# Mutating a nanobody against a 2Fe-2S ferredoxin

The target was a 2Fe-2S ferredoxin from Marinobacterium.

Target sequence: MSQNKIVACKTHEVAPGQQKIVQLDRFSVGVFNLGGEFHALLNVCPHKGAALCEGPVCGTAAQTDERDFIYCKENALVRCAWHGWEFDIKSGEFLVDPSIKAKTFPVSVEGEDVVVHL

Starting nanobody, numbered sequentially along the chain: QVQLVESGGGSVQAGGSLRLSCVASGDTVSDYPIGWFRQAPGKEREGVAALYPIIDSTYYADSVKGRFTVSLDNAKNTVYLQMNSLKPEDTALYYCAARYLYTGGALDPSKYDYWGQGTQVTVSA

Predicted structure:
């Protein structure tokens, strides 16, 4: 039976506010820990095809940049390194134009396993 | 294994248009990121346009943006590159390529695994 689930990592391998890049079959995937919730994005920026999930994350309690007051508390973002496009990690939506989306994958936590549903 | 064959190259005057075709066989082309690359004499191969079908995203080099369009015809298992407003600087051998991995670097030729043999495009002043 063809499987749609892959164990990407253990929960303790990704600290809150951090991400881990994993190769899941043909997909390069960023696994993000947002305050104990796990989310997954394809590591390809829809703008210019850069490695999206290797950019900085905004909205962790450890960050002290200018966006902490609104975006960082309610919407965690990842910023593409090439041109600074910011995408919501939960929805994949580009901040400026939500009709543009990075690819998201469903995630479940099964015991200590972070499981990505491809 | 996917195999790729380009066609549609030729000679055209500046300002003209050409449509390149990349026919895939051996596998379904929409399962792969597909890129168009070109190599002019004395230059390194460079990315021109790419299509990532699963995420429905297209990517273009700045030098061709607004002039070139990549598209996919699933029924014919074929990717097209529509090239409008051609310039002499577009003269090159054009390649279609596919890659297995869905990762960053859509226009990076070193990331692509399967290549066609190329089709020549010549744009005269």

Nothing here was measured in a laboratory: every structure and every effect on binding was a computed prediction.

## Tyr32Trp

The starting design served as the first reference, the design to beat. Its Tyr32, in CDR1, only grazed the target's Arg26. In the computational screen, Tyr32Trp was predicted to strengthen binding, and the variant became the reference.

Tryptophan made little more contact itself, but binder Asp31 gained a salt bridge to Arg26, and the backbone of binder Tyr100 gained a hydrogen bond to it. The larger ring may have helped indirectly, by bracing the loops around this arginine.

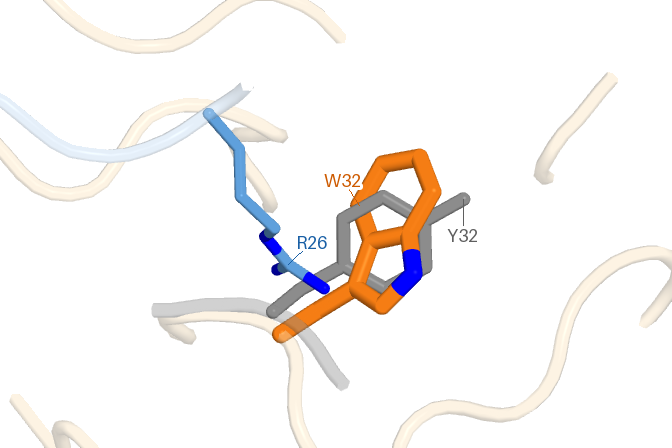
Tyr32Trp beside target Arg26, with the old side chain in gray, the new one in orange and target residues in blue. In every panel, a dashed line is a polar contact in that particular model; only those that persist from model to model count as bonds in the text.

## Ile55Pro + Tyr100Phe

Ile55, in CDR2, packed against the target's Leu42, Val44 and Lys103. Tyr100, in CDR3, lay against target Arg26 and bonded to it through the backbone. The double variant showed greatly reduced predicted binding and was discarded.

No reliable bound arrangement emerged, so there were no new contacts to interpret. Proline restricts the backbone and could have distorted CDR2, but its effect could not be separated from the loss of the tyrosine hydroxyl.

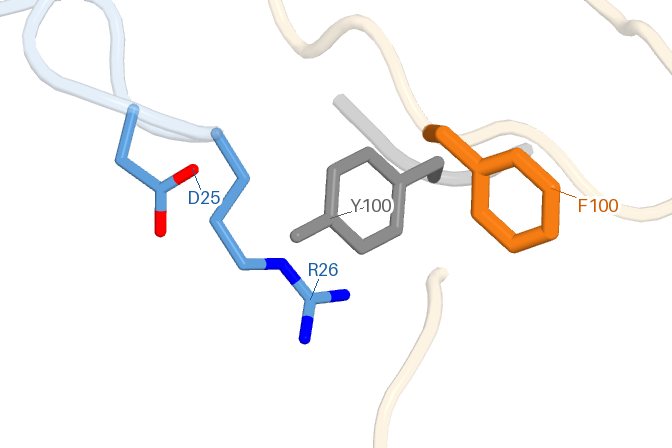
Tyr100Phe near target Asp25 and Arg26, with the variant superimposed on the earlier design's pose.

## Gly105Ala + Ala106Thr

In CDR3, Gly105 shared a backbone hydrogen bond with the target's Gly49, which Ala106 barely reached. With both mutations in place, the binder was predicted to underperform the reference, and neither was kept.

Ala105 preserved the bond and packed against Gly49, while Thr106 made no lasting contact. Elsewhere, despite some new CDR2 contacts, binder Asp31 lost its salt bridge and binder Ile55 left target Leu42 and Lys103. Extra bulk at either position may have shifted the binder's seating.

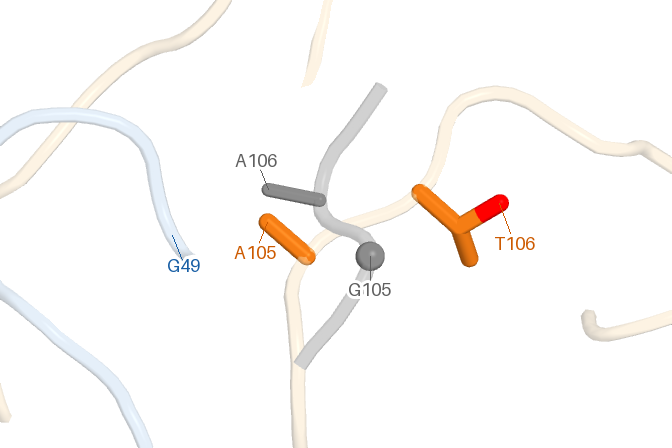
Gly105Ala + Ala106Thr beside target Gly49.

## Ser57Gly + Tyr102Phe

Ser57, in CDR2, brushed the target's Pro46. Tyr102, in CDR3, formed backbone hydrogen bonds with target Arg26 and Ser28 and packed against Arg26, Phe27 and Leu42. The predicted effect of the pair on binding was neutral, so the reference stood.

Gly57 had no steady contact. Phe102 lost Leu42 but kept the other packing and the backbone bonds, suggesting that the hydroxyl was dispensable. Gains elsewhere, including a backbone bond from binder Ala106 to target Gly49, may have offset losses at binder Ile55 and Tyr59.

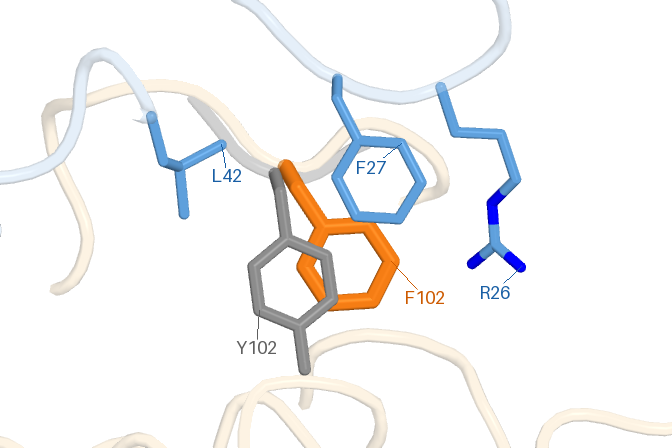
Tyr102Phe among target Arg26, Phe27 and Leu42.

## Tyr59Phe

Tyr59, in CDR2, rested on the target loop from Pro46 to Gly49 and hydrogen-bonded to the backbone of target Cys45. With Tyr59Phe, the binder was expected to rank alongside the reference, which was retained.

Phenylalanine gave up the hydrogen bond but preserved the packing. The ring probably supplied most of this position's value, since a hydroxyl must shed water to bond at an interface and may gain little overall.

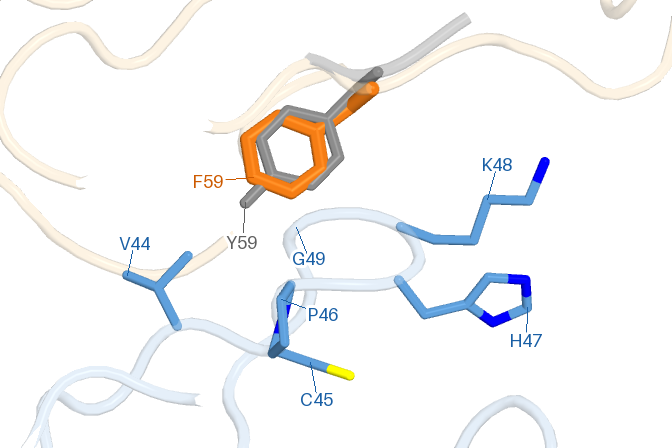
Tyr59Phe against the target loop from Val44 to Gly49.

## Tyr52Ile + Gly105Asn

Tyr52, in CDR2, packed against the target's Val44, and Gly105 made its backbone bond with target Gly49. Predicted affinity went down for this pair, and it was set aside.

Ile52 hardly reached Val44. Asn105 kept the backbone bond and pressed against target Trp82, while binder Ile55 lost target Leu42. Either the shorter reach at 52 or crowding at 105 could have been responsible.

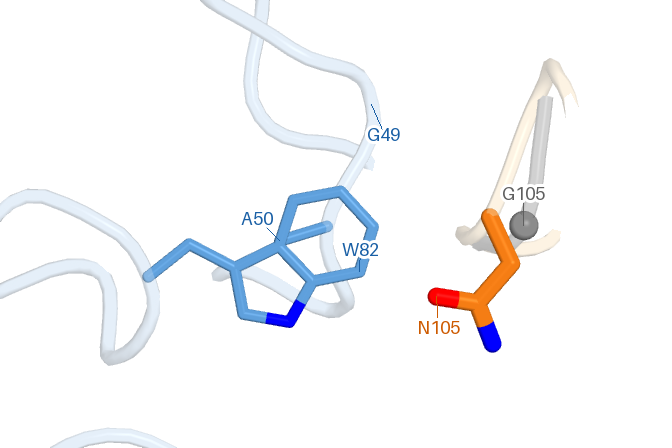
Gly105Asn near target Gly49, Ala50 and Trp82.

## Tyr100Arg

Tyr100 contacted the target's Arg26 through packing and a backbone hydrogen bond. In the screen, Tyr100Arg was predicted to leave binding essentially unchanged, and tyrosine stayed.

Arg100 still packed against Arg26 and formed a salt bridge with target Asp25. However, it lost the backbone bond and placed a positive charge near that of Arg26. Attraction and penalty plausibly cancelled, a reminder to examine the neighbours of any salt-bridge partner.

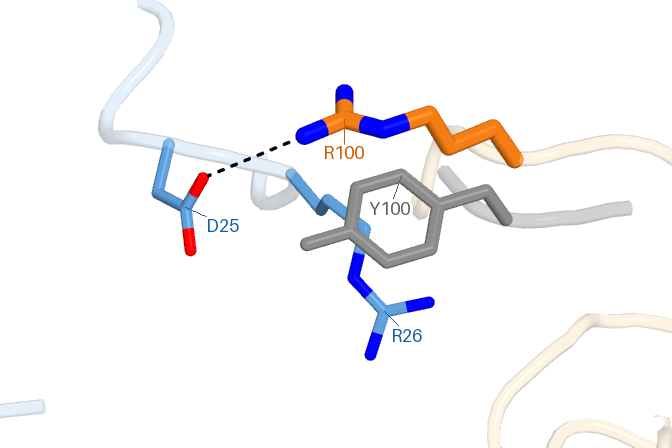
Tyr100Arg beside target Asp25 and Arg26.

## Ile34Met

Ile34, in CDR1, had no sustained contact with the target. The Ile34Met variant showed about the same predicted binding and was not carried forward.

Methionine did not engage the target either. Exchanging hydrophobic residues away from the interface apparently left the binding surface undisturbed.

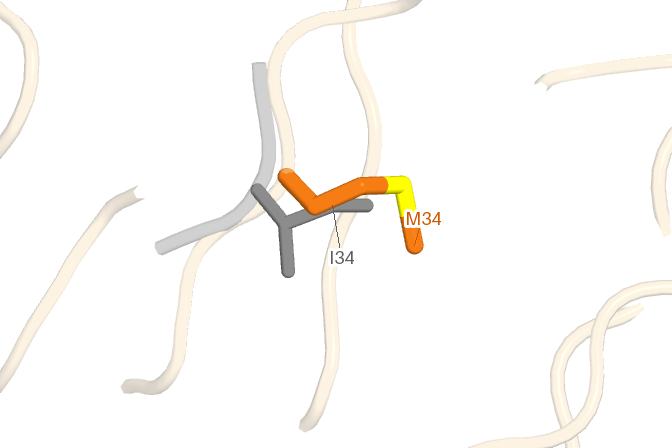
Ile34Met, with no target residue near enough to be drawn.

## Tyr59Phe + Leu101Thr

Tyr59 covered the target's Pro46 to Gly49 and bonded to the Cys45 backbone, while Leu101, in CDR3, packed against target Arg26. With these mutations in place, the binder was predicted to outbind the reference, and it took over that role.

Phe59 kept the ring packing, and Thr101 only skimmed target Gln23 and Arg26. New hydrogen bonds appeared elsewhere: from the binder's Tyr60 backbone to target Lys48, from binder Thr103 to target Ser28, and between the backbones of binder Gly104 and target Asn43. Because Tyr59Phe alone had been neutral, the gain pointed to Leu101Thr, by itself or in combination. The smaller residue may have let CDR3 settle more favorably.

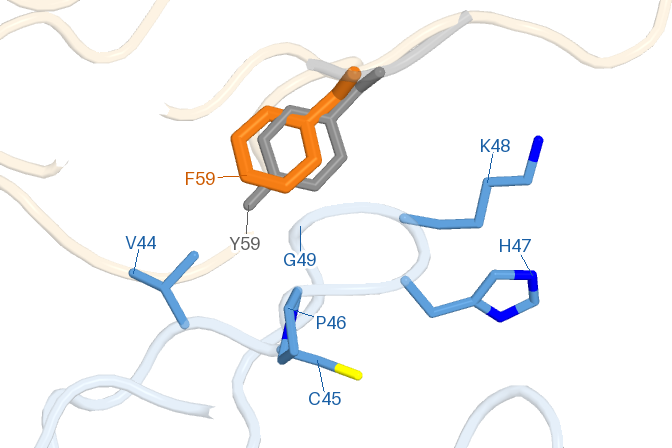
Tyr59Phe over target Val44, Cys45, Pro46, His47, Lys48 and Gly49.

## Phe59Tyr + Ala106His

Phe59 lay on the target's Pro46 to Gly49, and Ala106 now packed against Gly49 and shared a backbone bond with it. The predicted effect of these mutations was strongly detrimental, and both were dropped.

Tyr59 regained the Cys45 bond but lost Pro46 and His47. His106 packed against target Lys48 and Gly49, bonding to the Lys48 backbone in place of Gly49. The recently gained bonds from binder Tyr60, Thr103 and Gly104 all disappeared. Histidine may have wedged the surfaces apart, although this pair did not isolate it.

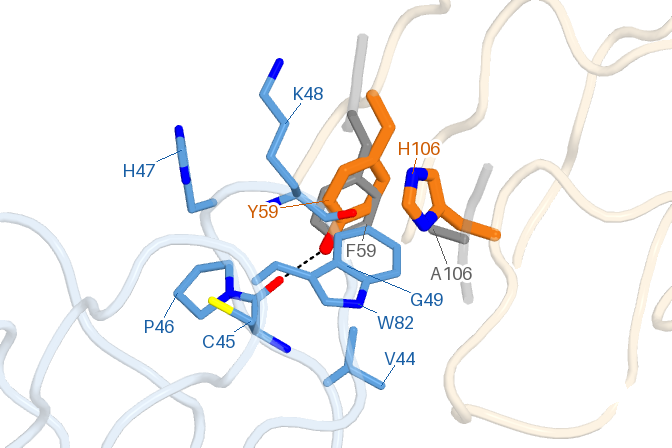
Phe59Tyr + Ala106His near target Val44 to Gly49 and Trp82.

## Phe59Tyr + Tyr102Leu

Phe59 packed along the same target loop. Tyr102 lay against the target's Phe27 and Leu42, with backbone bonds to Arg26 and Ser28. With this pair, the binder was expected to rank far below the reference, which remained in place.

Tyr59 held the loop packing, but Leu102 kept only Phe27 and lost its backbone bonds. Binder Asp31 also lost its salt bridge. Since phenylalanine at 102 had preserved those backbone bonds, an aromatic ring may help position this stretch of CDR3, though the change at 59 could have contributed.

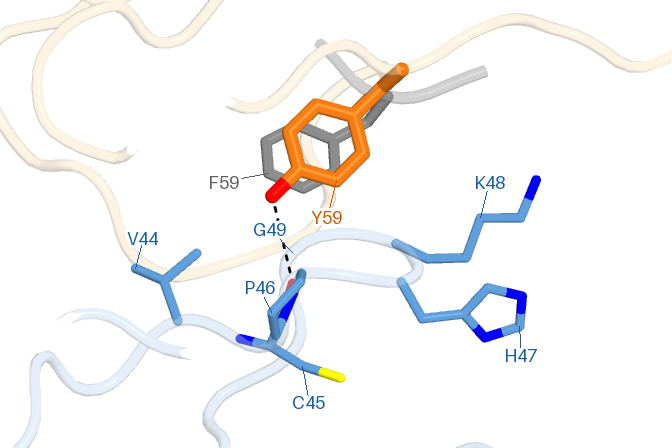
Phe59Tyr alongside target residues Val44 to Gly49.

## Thr103Asp + Leu107Phe

In CDR3, Thr103 hydrogen-bonded to the target's Ser28, while Leu107 had no steady target contact. Predicted affinity went up, and the double variant became the reference.

Asp103 packed against Ser28 and bonded to both Ser28 and target Asn43. A carboxylate can accept hydrogen bonds in several directions, which may have outweighed the nearby negative charge of target Glu54. Phe107 only grazed target Lys48, but its contribution could not be separated from that of Asp103.

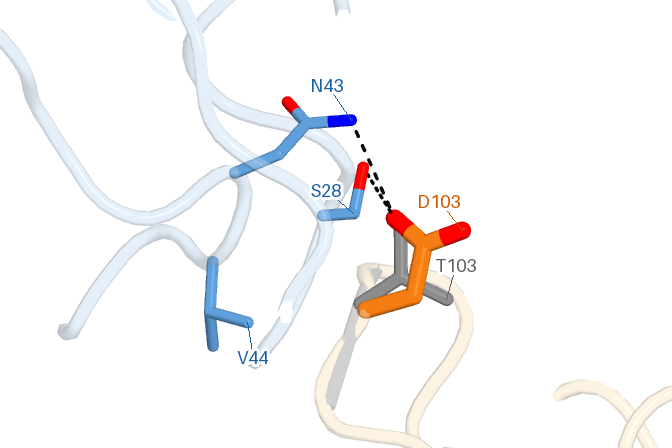
Thr103Asp near target Ser28, Asn43 and Val44.

## Ala106His

Ala106 sat against the target's Gly49, backbone bonded to backbone. In the screen, Ala106His was predicted to weaken binding severely, and alanine was retained.

Histidine packed against target Gly49 and Trp82 and again traded the Gly49 bond for one to the Lys48 backbone. Binder Tyr60 lost its hydrogen bond to Lys48, binder Asp62 lost its salt bridge to it, and binder Phe59 left target Pro46. This single mutation supported the inference that a bulky residue here dislodges neighbouring contacts.

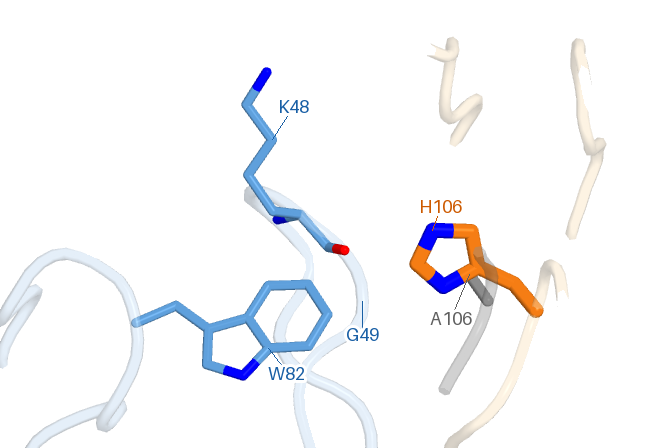
Ala106His among target Lys48, Gly49 and Trp82.

## Gly105Leu

Gly105 met the target through its backbone bond with Gly49. The Gly105Leu variant showed reduced predicted binding and was not adopted.

Leucine kept that bond and reached target Trp82, but binder Ala106 lost its packing on Gly49. All the variants with a side chain at 105 had fared worse despite keeping the bond, suggesting that the loop needed glycine's small size or backbone freedom.

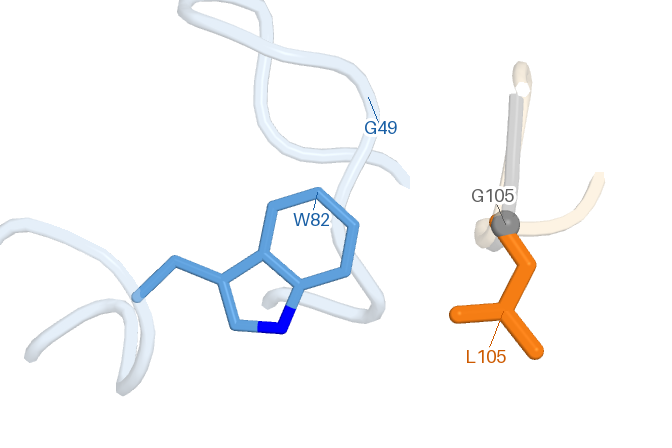
Gly105Leu beside target Gly49 and Trp82.

## Tyr100Lys + Gly104Ile

Tyr100 packed against the target's Arg26 and bonded to it through the backbone, while Gly104 shared a backbone bond with target Asn43. With both mutations in place, the binder was predicted to fall far short of the reference, and neither was kept.

Lys100 held its backbone bond but lost the packing. Ile104 packed against target Ala50 and Ala51 and lost Asn43, as did binder Asp103. Backbone bonds from binder Asp31 and Tyr60 also vanished. Arginine had been tolerated at 100, making the branched side chain at 104 the likelier cause, though it was never tried alone.

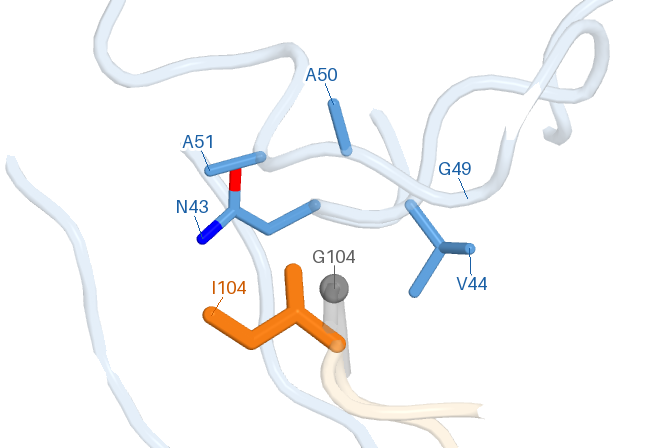
Gly104Ile near target Asn43, Val44, Gly49, Ala50 and Ala51.

## Ile54Leu

Ile54, in CDR2, packed against the target's Phe27. The predicted effect of Ile54Leu on binding was neutral, and isoleucine stayed.

Leucine touched target Arg26 and Phe27 only lightly. The looser fit carried no evident cost, so this contact probably contributed modestly.

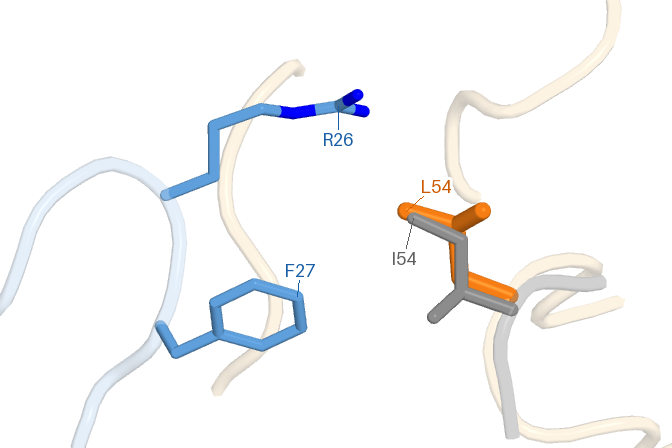
Ile54Leu beside target Arg26 and Phe27.

## The final design and the target's preferences

The best design carried Tyr32Trp + Tyr59Phe + Leu101Thr + Thr103Asp + Leu107Phe. It was predicted to bind far better than the starting nanobody, with a confidently modelled interface.

Final sequence: QVQLVESGGGSVQAGGSLRLSCVASGDTVSDWPIGWFRQAPGKEREGVAALYPIIDSTFYADSVKGRFTVSLDNAKNTVYLQMNSLKPEDTALYYCAARYTYDGGAFDPSKYDYWGQGTQVTVSA

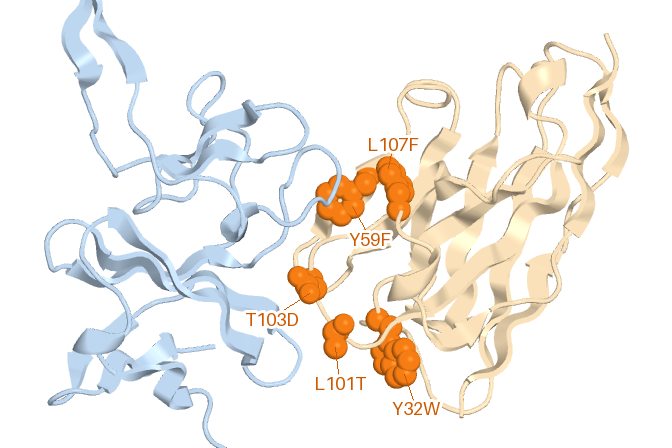
The final complex, with the target in pale blue, the binder in pale orange and side chains that differ from the start as orange spheres.

The predictions favored a binder that engaged two stretches of the target. Along target Arg26 to Ser28, binder Asp31 supplied a salt bridge, apparently helped by Trp32, while Tyr100 and an aromatic residue at 102 supplied packing and backbone bonds. Along target Leu42 to Gly49, binder Tyr52, Ile55 and an aromatic ring at 59 provided packing, and Tyr60 and Asp62 held target Lys48. Between the stretches, binder Asp103 linked target Ser28 and Asn43. Threonine at binder position 101 and phenylalanine at 107 belonged to favored pairs but made little direct contact.

Above all, the predictions favored keeping binder Gly104, Gly105 and Ala106 small, so that their backbones could bond to target Asn43 and Gly49. They argued against added bulk there, even when it reached target Trp82, and, less certainly, against isoleucine at binder position 52, proline at 55 and leucine at 102.